# A minibinder at the tyrosine loop of an RpiR-type domain

The most distinctive residue of this site was a loop tyrosine, lying beside a helix that carried acidic side chains. It belonged to the target, an HTH rpiR-type domain-containing protein from Lachnospiraceae, and the sequence used may be just one domain of that protein.

Target: MLLEKLQEHKNFTAHEKDVAEYILSHLDQISELSAGELAKASYTSKATVVRLSQKLGLNGFQDLKITLTAEINQKSGSINCLQTSR

Starting minibinder, 93 residues: PLSPEDERRRRTVRVQGAILLRRHARENGGLDPESVRRAAFEALRSAVLSADEITDEDLEEAVARFAPGRSPEEAERALRIVRAARRQYRRQQ

Backbone model:
């Protein structure tokens, strides 16, 4: 699961860990972020965002967003009406 | 209880604070108060929270996110520095 890989930080550089931490803290907004915005928000570079996506086996940040959004929606849709409001 | 938007704003400040602390510690071989103060001002200029809205708990959480793998002395110093930066920002508004 992509979420687990982001939490584990396996073979991430320090900057890649920073990007991952920001993503995990802003899952509800990741689909709205560009690679540039994510890099700026996590105080890293676009290259770092791309390298992290590639380490996750993905084809860049757009692929990361699509995959992560699908995983979040699956988790949200399979949560048996936990009555959490977003 | 905070609204979902306010929770996100708190989360953003706490995470960005930790990232800035880690970056400056890495780049400077430790926490340089001037560099951290400058980074905190930059973050506050673009922040989702005003300096008056940033609580001691927000700063403590940012340092707690920074602290894993670091000495207690470094974490304590980080907290002193970010508190001083918040005070200075508030005076300069």
């Amino acid at each position: 699961m992509l979420l687990e890989k982001l939490q584990e930080h396996k073979n991430f550089t320090a900057h890649e860990k920073d990007v991952a931490e920001y993503i995990l803290s802003h899952l509800d907004q990741i689909s709205e972020l560009s690679a540039g915005e994510l890099a700026k928000a996590s105080y890293t570079s676009k290259a770092t965002v791309v390298r992290l996506s590639q380490k996750l086996g993905l084809n860049g940040f757009q692929d990361l967003k699509i995959t992560l959004t699908a995983e979040i929606n699956q988790k949200s849709g399979s949560i048996n009406c936990l009555q959490t409001s977003r | 209880p905070l609204s979902p938007e306010d929770e996100r704003r708190r989360r953003t400040v706490r995470v960005q604070g930790a990232i800035l602390l880690r970056r400056h510690a890495r780049e400077n071989g430790g926490l340089d108060p001037e560099s951290v103060r400058r980074a905190a001002f930059e973050a506050l200029r673009s922040a989702v929270l005003s300096a008056d809205e940033i609580t001691d708990e927000d700063l403590e959480e940012a340092v707690a996110r920074f602290a894993p793998g670091r000495s207690p002395e470094e974490a304590e110093r980080a907290l002193r520095i970010v508190r001083a930066a918040r005070r200075q920002y508030r005076r300069q508004q």

Every structure and binding outcome here was a computed prediction, and nothing was measured at the bench.

The binder laid its first helix across the site, with Gln16, Ile19, Leu20 and Arg23 gathered around the target's Tyr43. Binder Arg22 and Arg26 faced the acidic helix, which held target Asp18 and Glu21, while binder Arg8, Arg11 and Thr12 met the target's stretch from Ser25 to Gln29. A script chose the edits, and each mutant was built on and compared with the incumbent, the best design so far.

## Helix 1 and its surroundings

The first mutant combined V15K, Q16L and A43K, and it was predicted to impair binding severely. Binder Val15 had rested against target Glu21 and Tyr22, Gln16 had hydrogen-bonded to the backbone of target Ala41, and the binder's Ala43, in helix 2, had only grazed target Tyr43. The mutant could not be placed reliably, so its contacts were unknown. Leucine cannot make that side-chain hydrogen bond and lysine may have crowded the valine's space, but the three edits could not be separated.

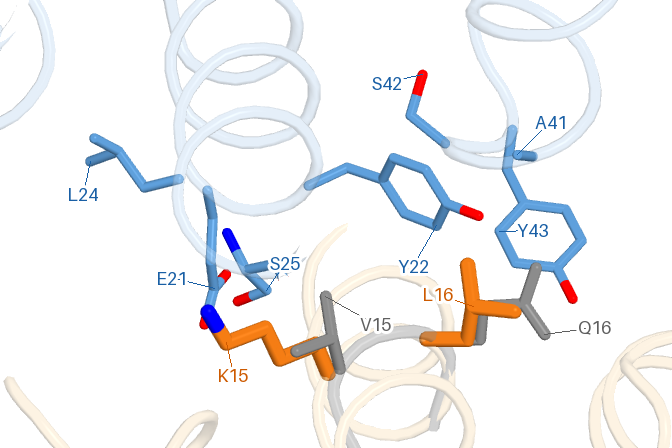
V15K and Q16L laid onto the earlier pose near target Glu21, Tyr22, Ala41 and Tyr43, with old side chains gray, new ones orange and target residues blue. Here and below, any dashes link polar atoms that lie close in one sampled model; only those that persist from model to model count as bonds in the text.

R8Q, I19A and L20Y together were also predicted to impair binding greatly. Binder Arg8 had hydrogen-bonded to target Gln29, Ile19 had nestled among target Asp18, Ser42 and Tyr43, and Leu20 had leaned on that same tyrosine. No trustworthy complex emerged. Hollowing out position 19 while enlarging its neighbor plausibly spoiled the fit around the ring.

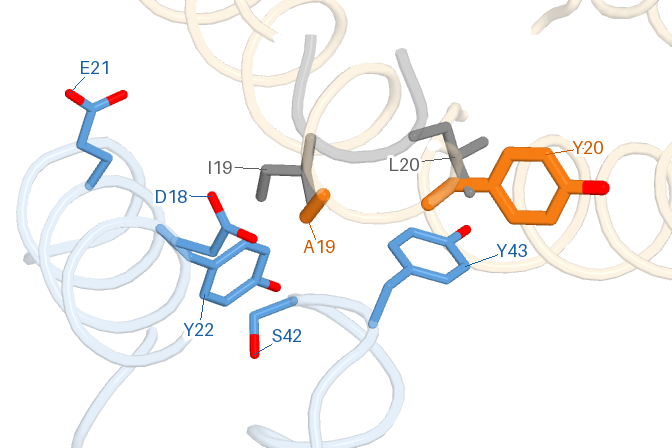
I19A and L20Y beside target Asp18, Ser42 and Tyr43.

S35P left predicted binding about the same and was not kept. Neither serine nor proline at this position in binder helix 2 made a lasting contact with the target, and the fold apparently accommodated proline's restricted backbone.

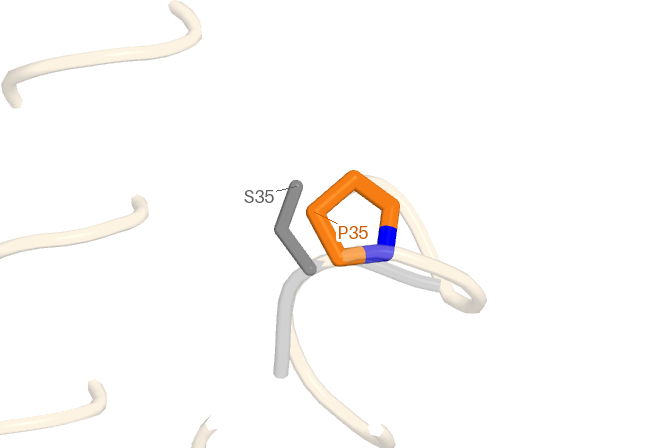
S35P, with no target residue close enough to be drawn.

Q16F alone was predicted to impair binding sharply. The binder's glutamine had done two jobs, lying against target Tyr43 and hydrogen-bonding to the backbone of target Ala41. Phenylalanine is bulkier and has no polar group to offer that backbone. Either difference could have mattered, and without a dependable pose they could not be told apart.

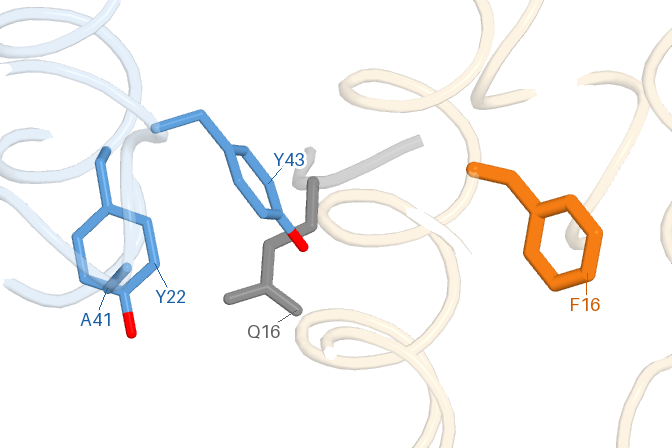
Q16F laid onto the earlier pose, with target Tyr22, Ala41 and Tyr43.

A large impairment of binding was predicted for R11E, T12I and R26P. Binder Arg11 had paired with target Asp28 and bonded to the backbone of target Ser25, Thr12 had hydrogen-bonded to target His26, and Arg26 had reached target Ala14 and Asp18. The mutant found no convincing position. Likely causes included an acid facing an acid, a lost hydroxyl and a proline disturbing helix 1, though none was isolated.

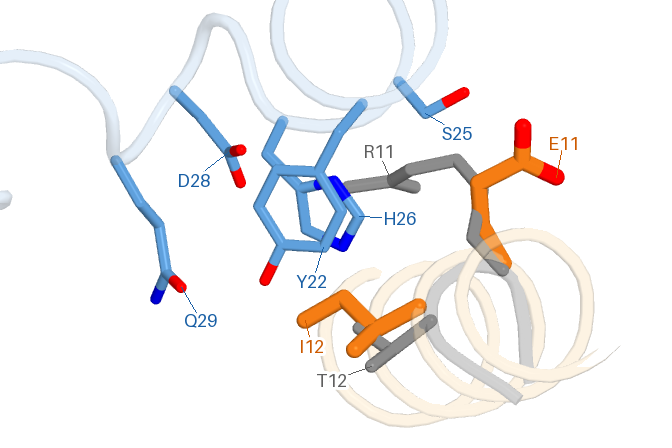
R11E and T12I laid onto the earlier pose, facing target Ser25, His26 and Asp28.

With R8L, predicted binding was essentially unchanged, and the incumbent stayed. The leucine still touched target Gln29 but gave up the arginine's hydrogen bond, while binder Arg23 gained a salt bridge to target Asp18. The bond at this end of the helix therefore seemed dispensable, unless the new pairing had compensated for it.

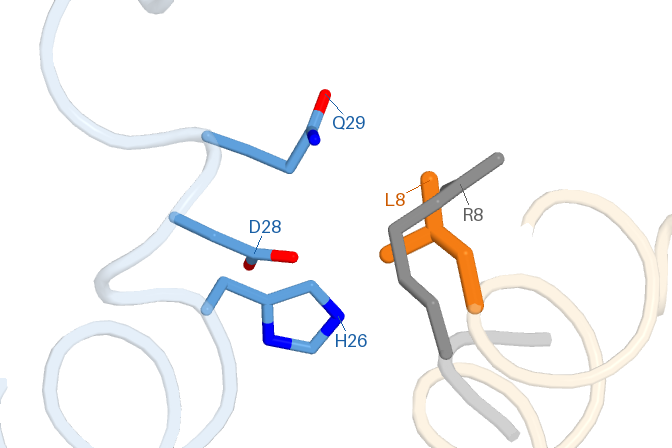
R8L near target His26, Asp28 and Gln29.

V15D was predicted to impair binding heavily. Valine had offered a compact, nonpolar surface to target Glu21 and Tyr22. The mutant's placement was uncertain, but in the old arrangement an aspartate would have had to shed water and sit beside the target's glutamate, both of which were probably costly.

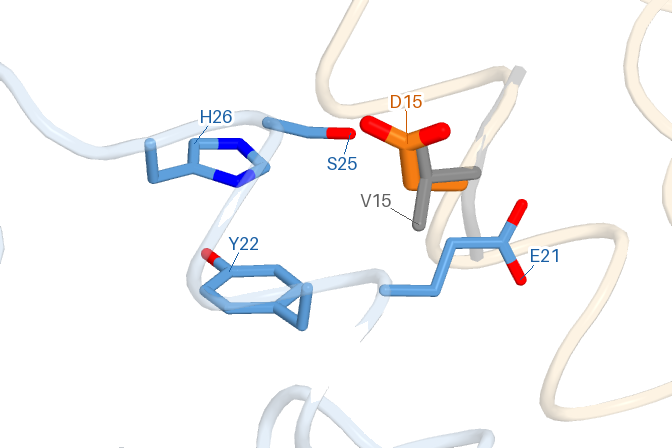
V15D laid onto the earlier pose, with target Glu21, Tyr22, Ser25 and His26.

The combination of L20S, R22H and R65Q was predicted to impair binding by a wide margin. Binder Leu20 had covered part of target Tyr43, Arg22 had formed salt bridges with target Asp18 and Glu21, and Arg65 had reached that glutamate from helix 3. No reliable pose remained. The edits removed nonpolar surface and positive charge at once, so either loss might have been responsible.

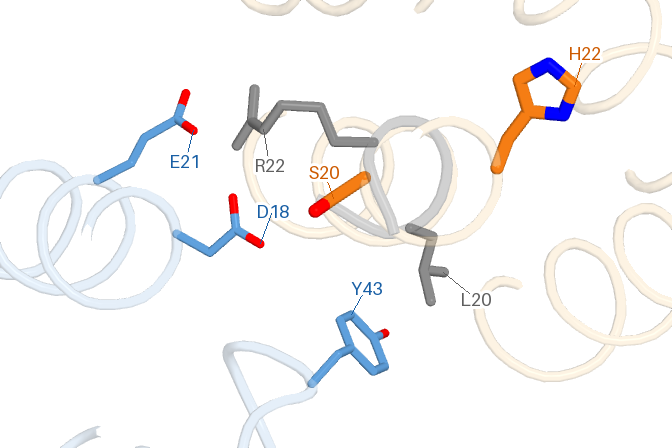
R22H and L20S laid onto the earlier pose, by target Asp18, Glu21 and Tyr43.

For R11S, D32P and L59I, the prediction was again greatly impaired binding. Of the original binder residues, only Arg11 had steadily engaged the target, at Ser25 and Asp28; Asp32 lay in a loop and Leu59 in helix 3. A short, neutral serine could not replace the salt bridge, which made it the natural suspect. With no credible complex to inspect, however, effects of the other edits on the fold remained possible.

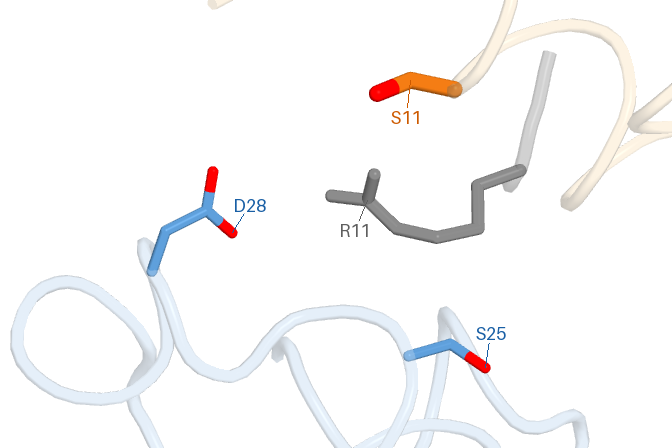
R11S laid onto the earlier pose, opposite target Ser25 and Asp28.

On its own, R22F was predicted to impair binding severely. The arginine had paired with target Asp18 and Glu21, about a helical turn apart. The mutant could not be positioned with confidence, and the simplest reading was that an uncharged ring made a poor partner for those carboxylates.

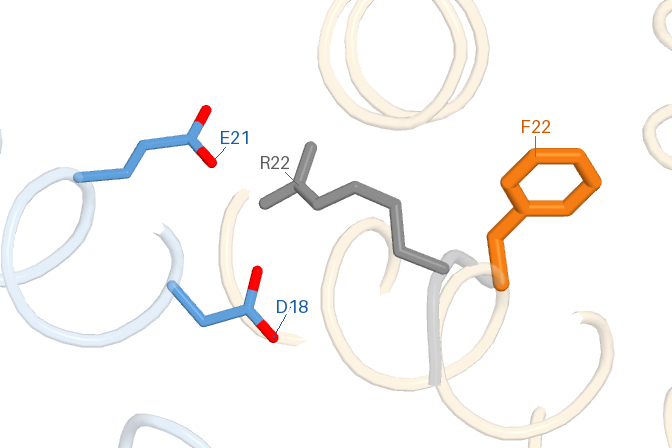
R22F laid onto the earlier pose, next to target Asp18 and Glu21.

R23D, too, was predicted to impair binding greatly. The binder's long arginine side chain had lain against target Tyr43. No clear pose showed what aspartate did, but it probably offered the ring too little surface and brought negative charge toward target Asp18. The starting design remained the incumbent.

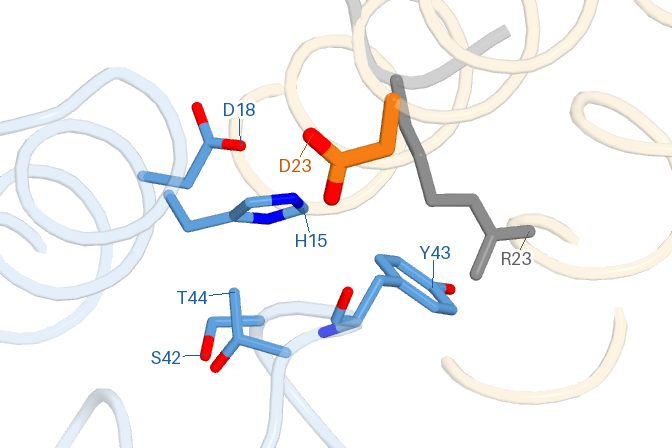
R23D laid onto the earlier pose, with target His15, Asp18 and Tyr43.

## The scaffold behind the interface and its rim

G17F, A47P and Q88R together were predicted to improve binding, and this mutant became the incumbent. The positions lay in binder helix 1, a loop and helix 4, respectively, and none held a steady target contact before or after. The contacts thus did not explain the gain. Replacing a helical glycine or stiffening a loop with proline might have steadied the binder, but no single edit could be credited.

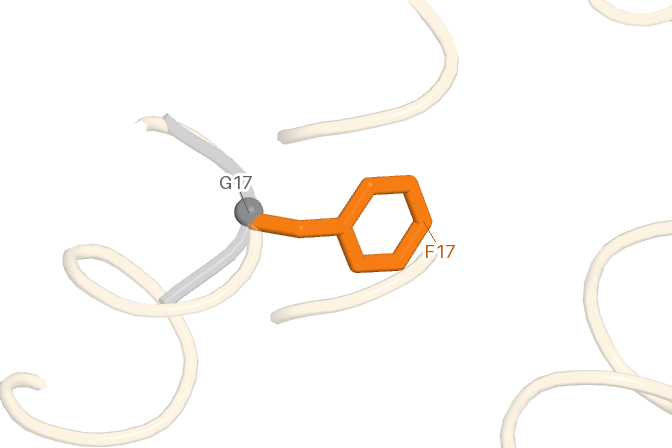
G17F, with no target residue near enough to appear.

Adding E61A was predicted to improve binding further, and it was carried forward into a new incumbent. Neither side chain at this helix 3 position engaged the target, yet the interface shifted. Binder Val15 now reached target Ser25, and binder Gln92 met target Tyr43. Meanwhile binder Arg26 left target Ala14, and Arg65 lost its links to target Glu21 and Ser25. Removing a negative charge may have suited an acidic site, or alanine may have altered how the helices settled.

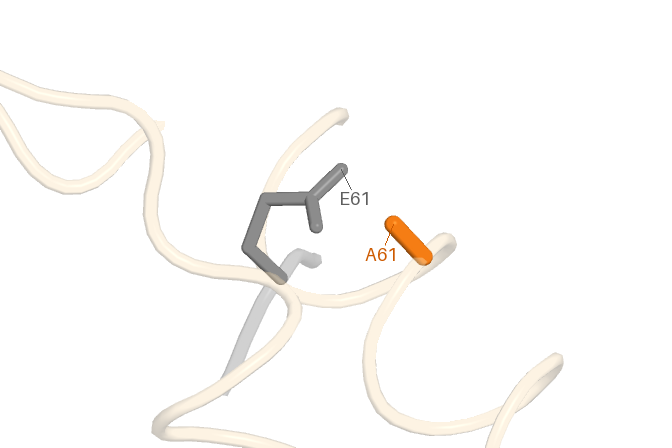
E61A, with the old binder laid onto the new pose and no target residue within drawing range.

V63A was predicted to impair binding and was dropped. This position, also in helix 3, had no persistent target contact with either side chain. The contacts that binder Arg26 and Arg65 had just lost returned, while Gln92 came away from target Tyr43. Trimming the valine perhaps loosened the binder's own packing, and the regained polar contacts did not appear to make up the cost.

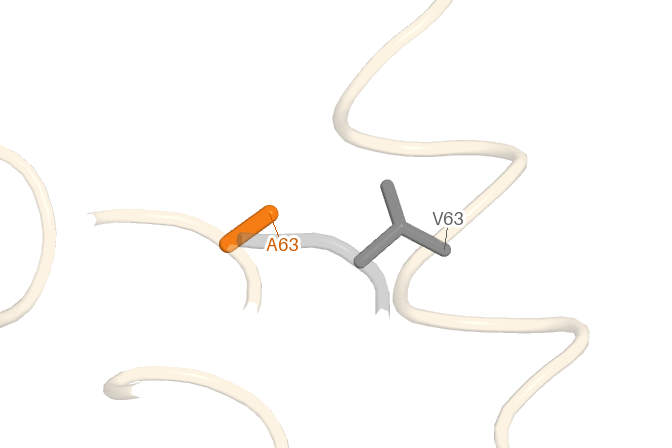
V63A, with the old binder laid onto the new pose and no target residue close enough to show.

Q92D made no appreciable difference to predicted binding, so glutamine was retained. From binder helix 4, aspartate rested against target Tyr43 as glutamine had. This contact at the rim apparently did not require the amide, and it tolerated a negative charge.

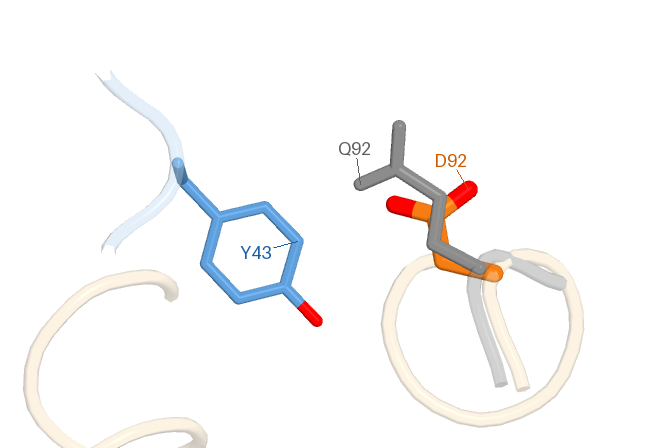
Q92D beside target Tyr43.

Impaired binding was the prediction for E76R, which was not adopted. Neither residue at this helix 4 position steadily touched the target. Elsewhere, binder Arg23 picked up target His15, but Val15 lost target Ser25 and Gln92 lost target Tyr43. The effect seemed indirect, and it argued against the idea that any shift toward positive charge would help at this acidic site.

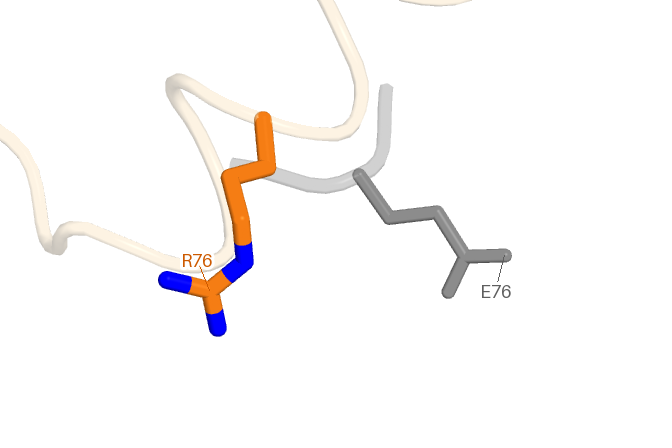
E76R, with the old binder laid onto the new pose and no target residue near enough to be drawn.

## Around the target's Tyr43

Q16Y was predicted to impair binding drastically. In the incumbent, binder Gln16 still bonded to the backbone of target Ala41 and lay against target Tyr43, whereas the mutant had no well-defined placement. Tyrosine fared as poorly as phenylalanine had, despite its hydroxyl. That suggested the position needed glutamine's slim shape and well-placed amide, a reading also consistent with the earlier mutant that included leucine here.

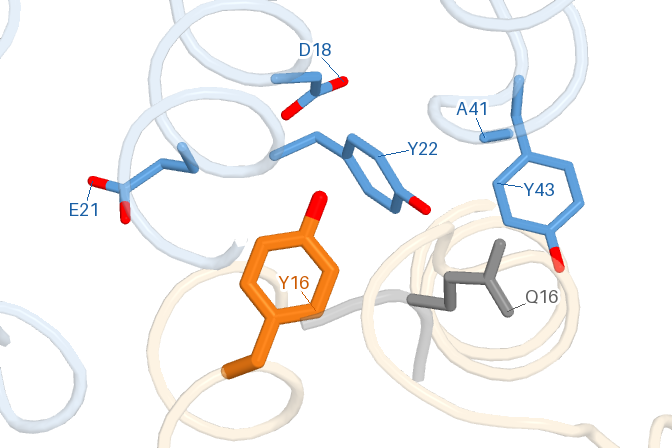
Q16Y laid onto the earlier pose, with target Tyr22, Ala41 and Tyr43.

L20M was predicted to impair binding greatly, and leucine stayed. Methionine still touched target Tyr43, but binder Gln92 lost its contact with that residue, while Arg26 regained target Ala14 and Arg65 hydrogen-bonded to target Ser25. These modest shifts did not explain so large a drop. Possibly the branched leucine supported the ring better than a flexible methionine could.

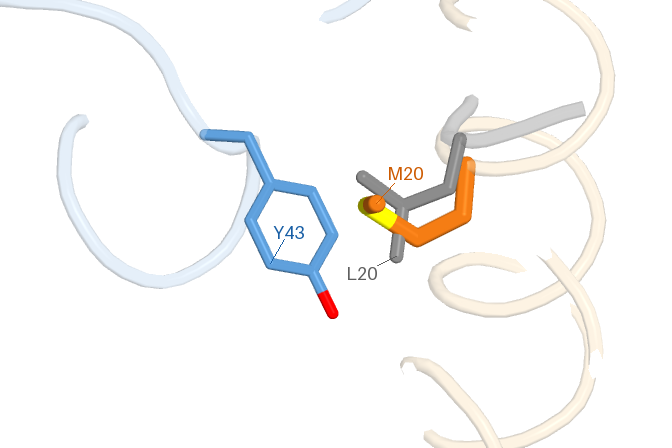
L20M against target Tyr43.

## The interface as a whole

The best design overall carried G17F, A47P, E61A and Q88R. Together these edits were predicted to improve binding greatly over the start, and the modelled interface was a confident one, although none of the edited residues steadily touched the target.

Final design: PLSPEDERRRRTVRVQFAILLRRHARENGGLDPESVRRAAFEALRSPVLSADEITDEDLEAAVARFAPGRSPEEAERALRIVRAARRRYRRQQ

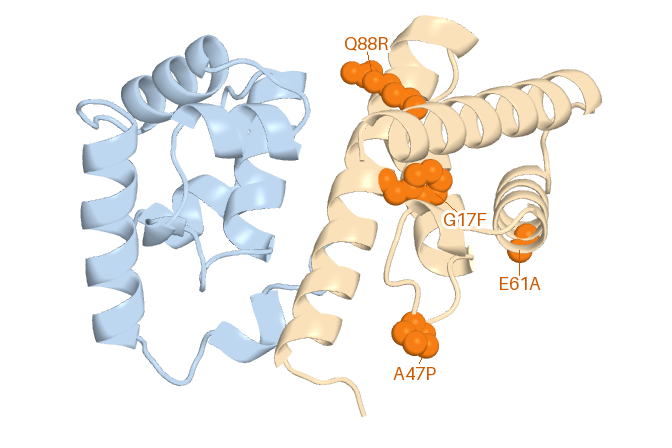
The whole final complex, with the target pale blue, the binder pale orange and the side chains that differ from the start as orange spheres.

The predictions favored a binder whose first helix fitted closely around target Tyr43. That meant glutamine at binder position 16 to reach the backbone of target Ala41, leucine at 20, and arginine at 23, which in the final design lay on the tyrosine, bonded to its backbone and paired with target Asp18. Binder Ile19 belonged to this cluster too, though it was never edited alone, and Tyr89 and Gln92 joined it from helix 4.

Along the target's acidic helix and the following loop, the predictions favored a small nonpolar valine at binder position 15 and an arginine at 22. Binder Arg11 and Thr12 supplied polar partners for target Asp28 and His26, although the case for keeping them rested on combined edits. Binder positions 8 and 92 each tolerated the replacement tried.

The edits to avoid, by these predictions, were acids at binder positions 15 and 23, aromatic rings at 16 and 22, and even a conservative methionine at 20. The computed gains came from preserving the contact face and changing the scaffold behind it, where V63A and E76R showed that edits could also do harm.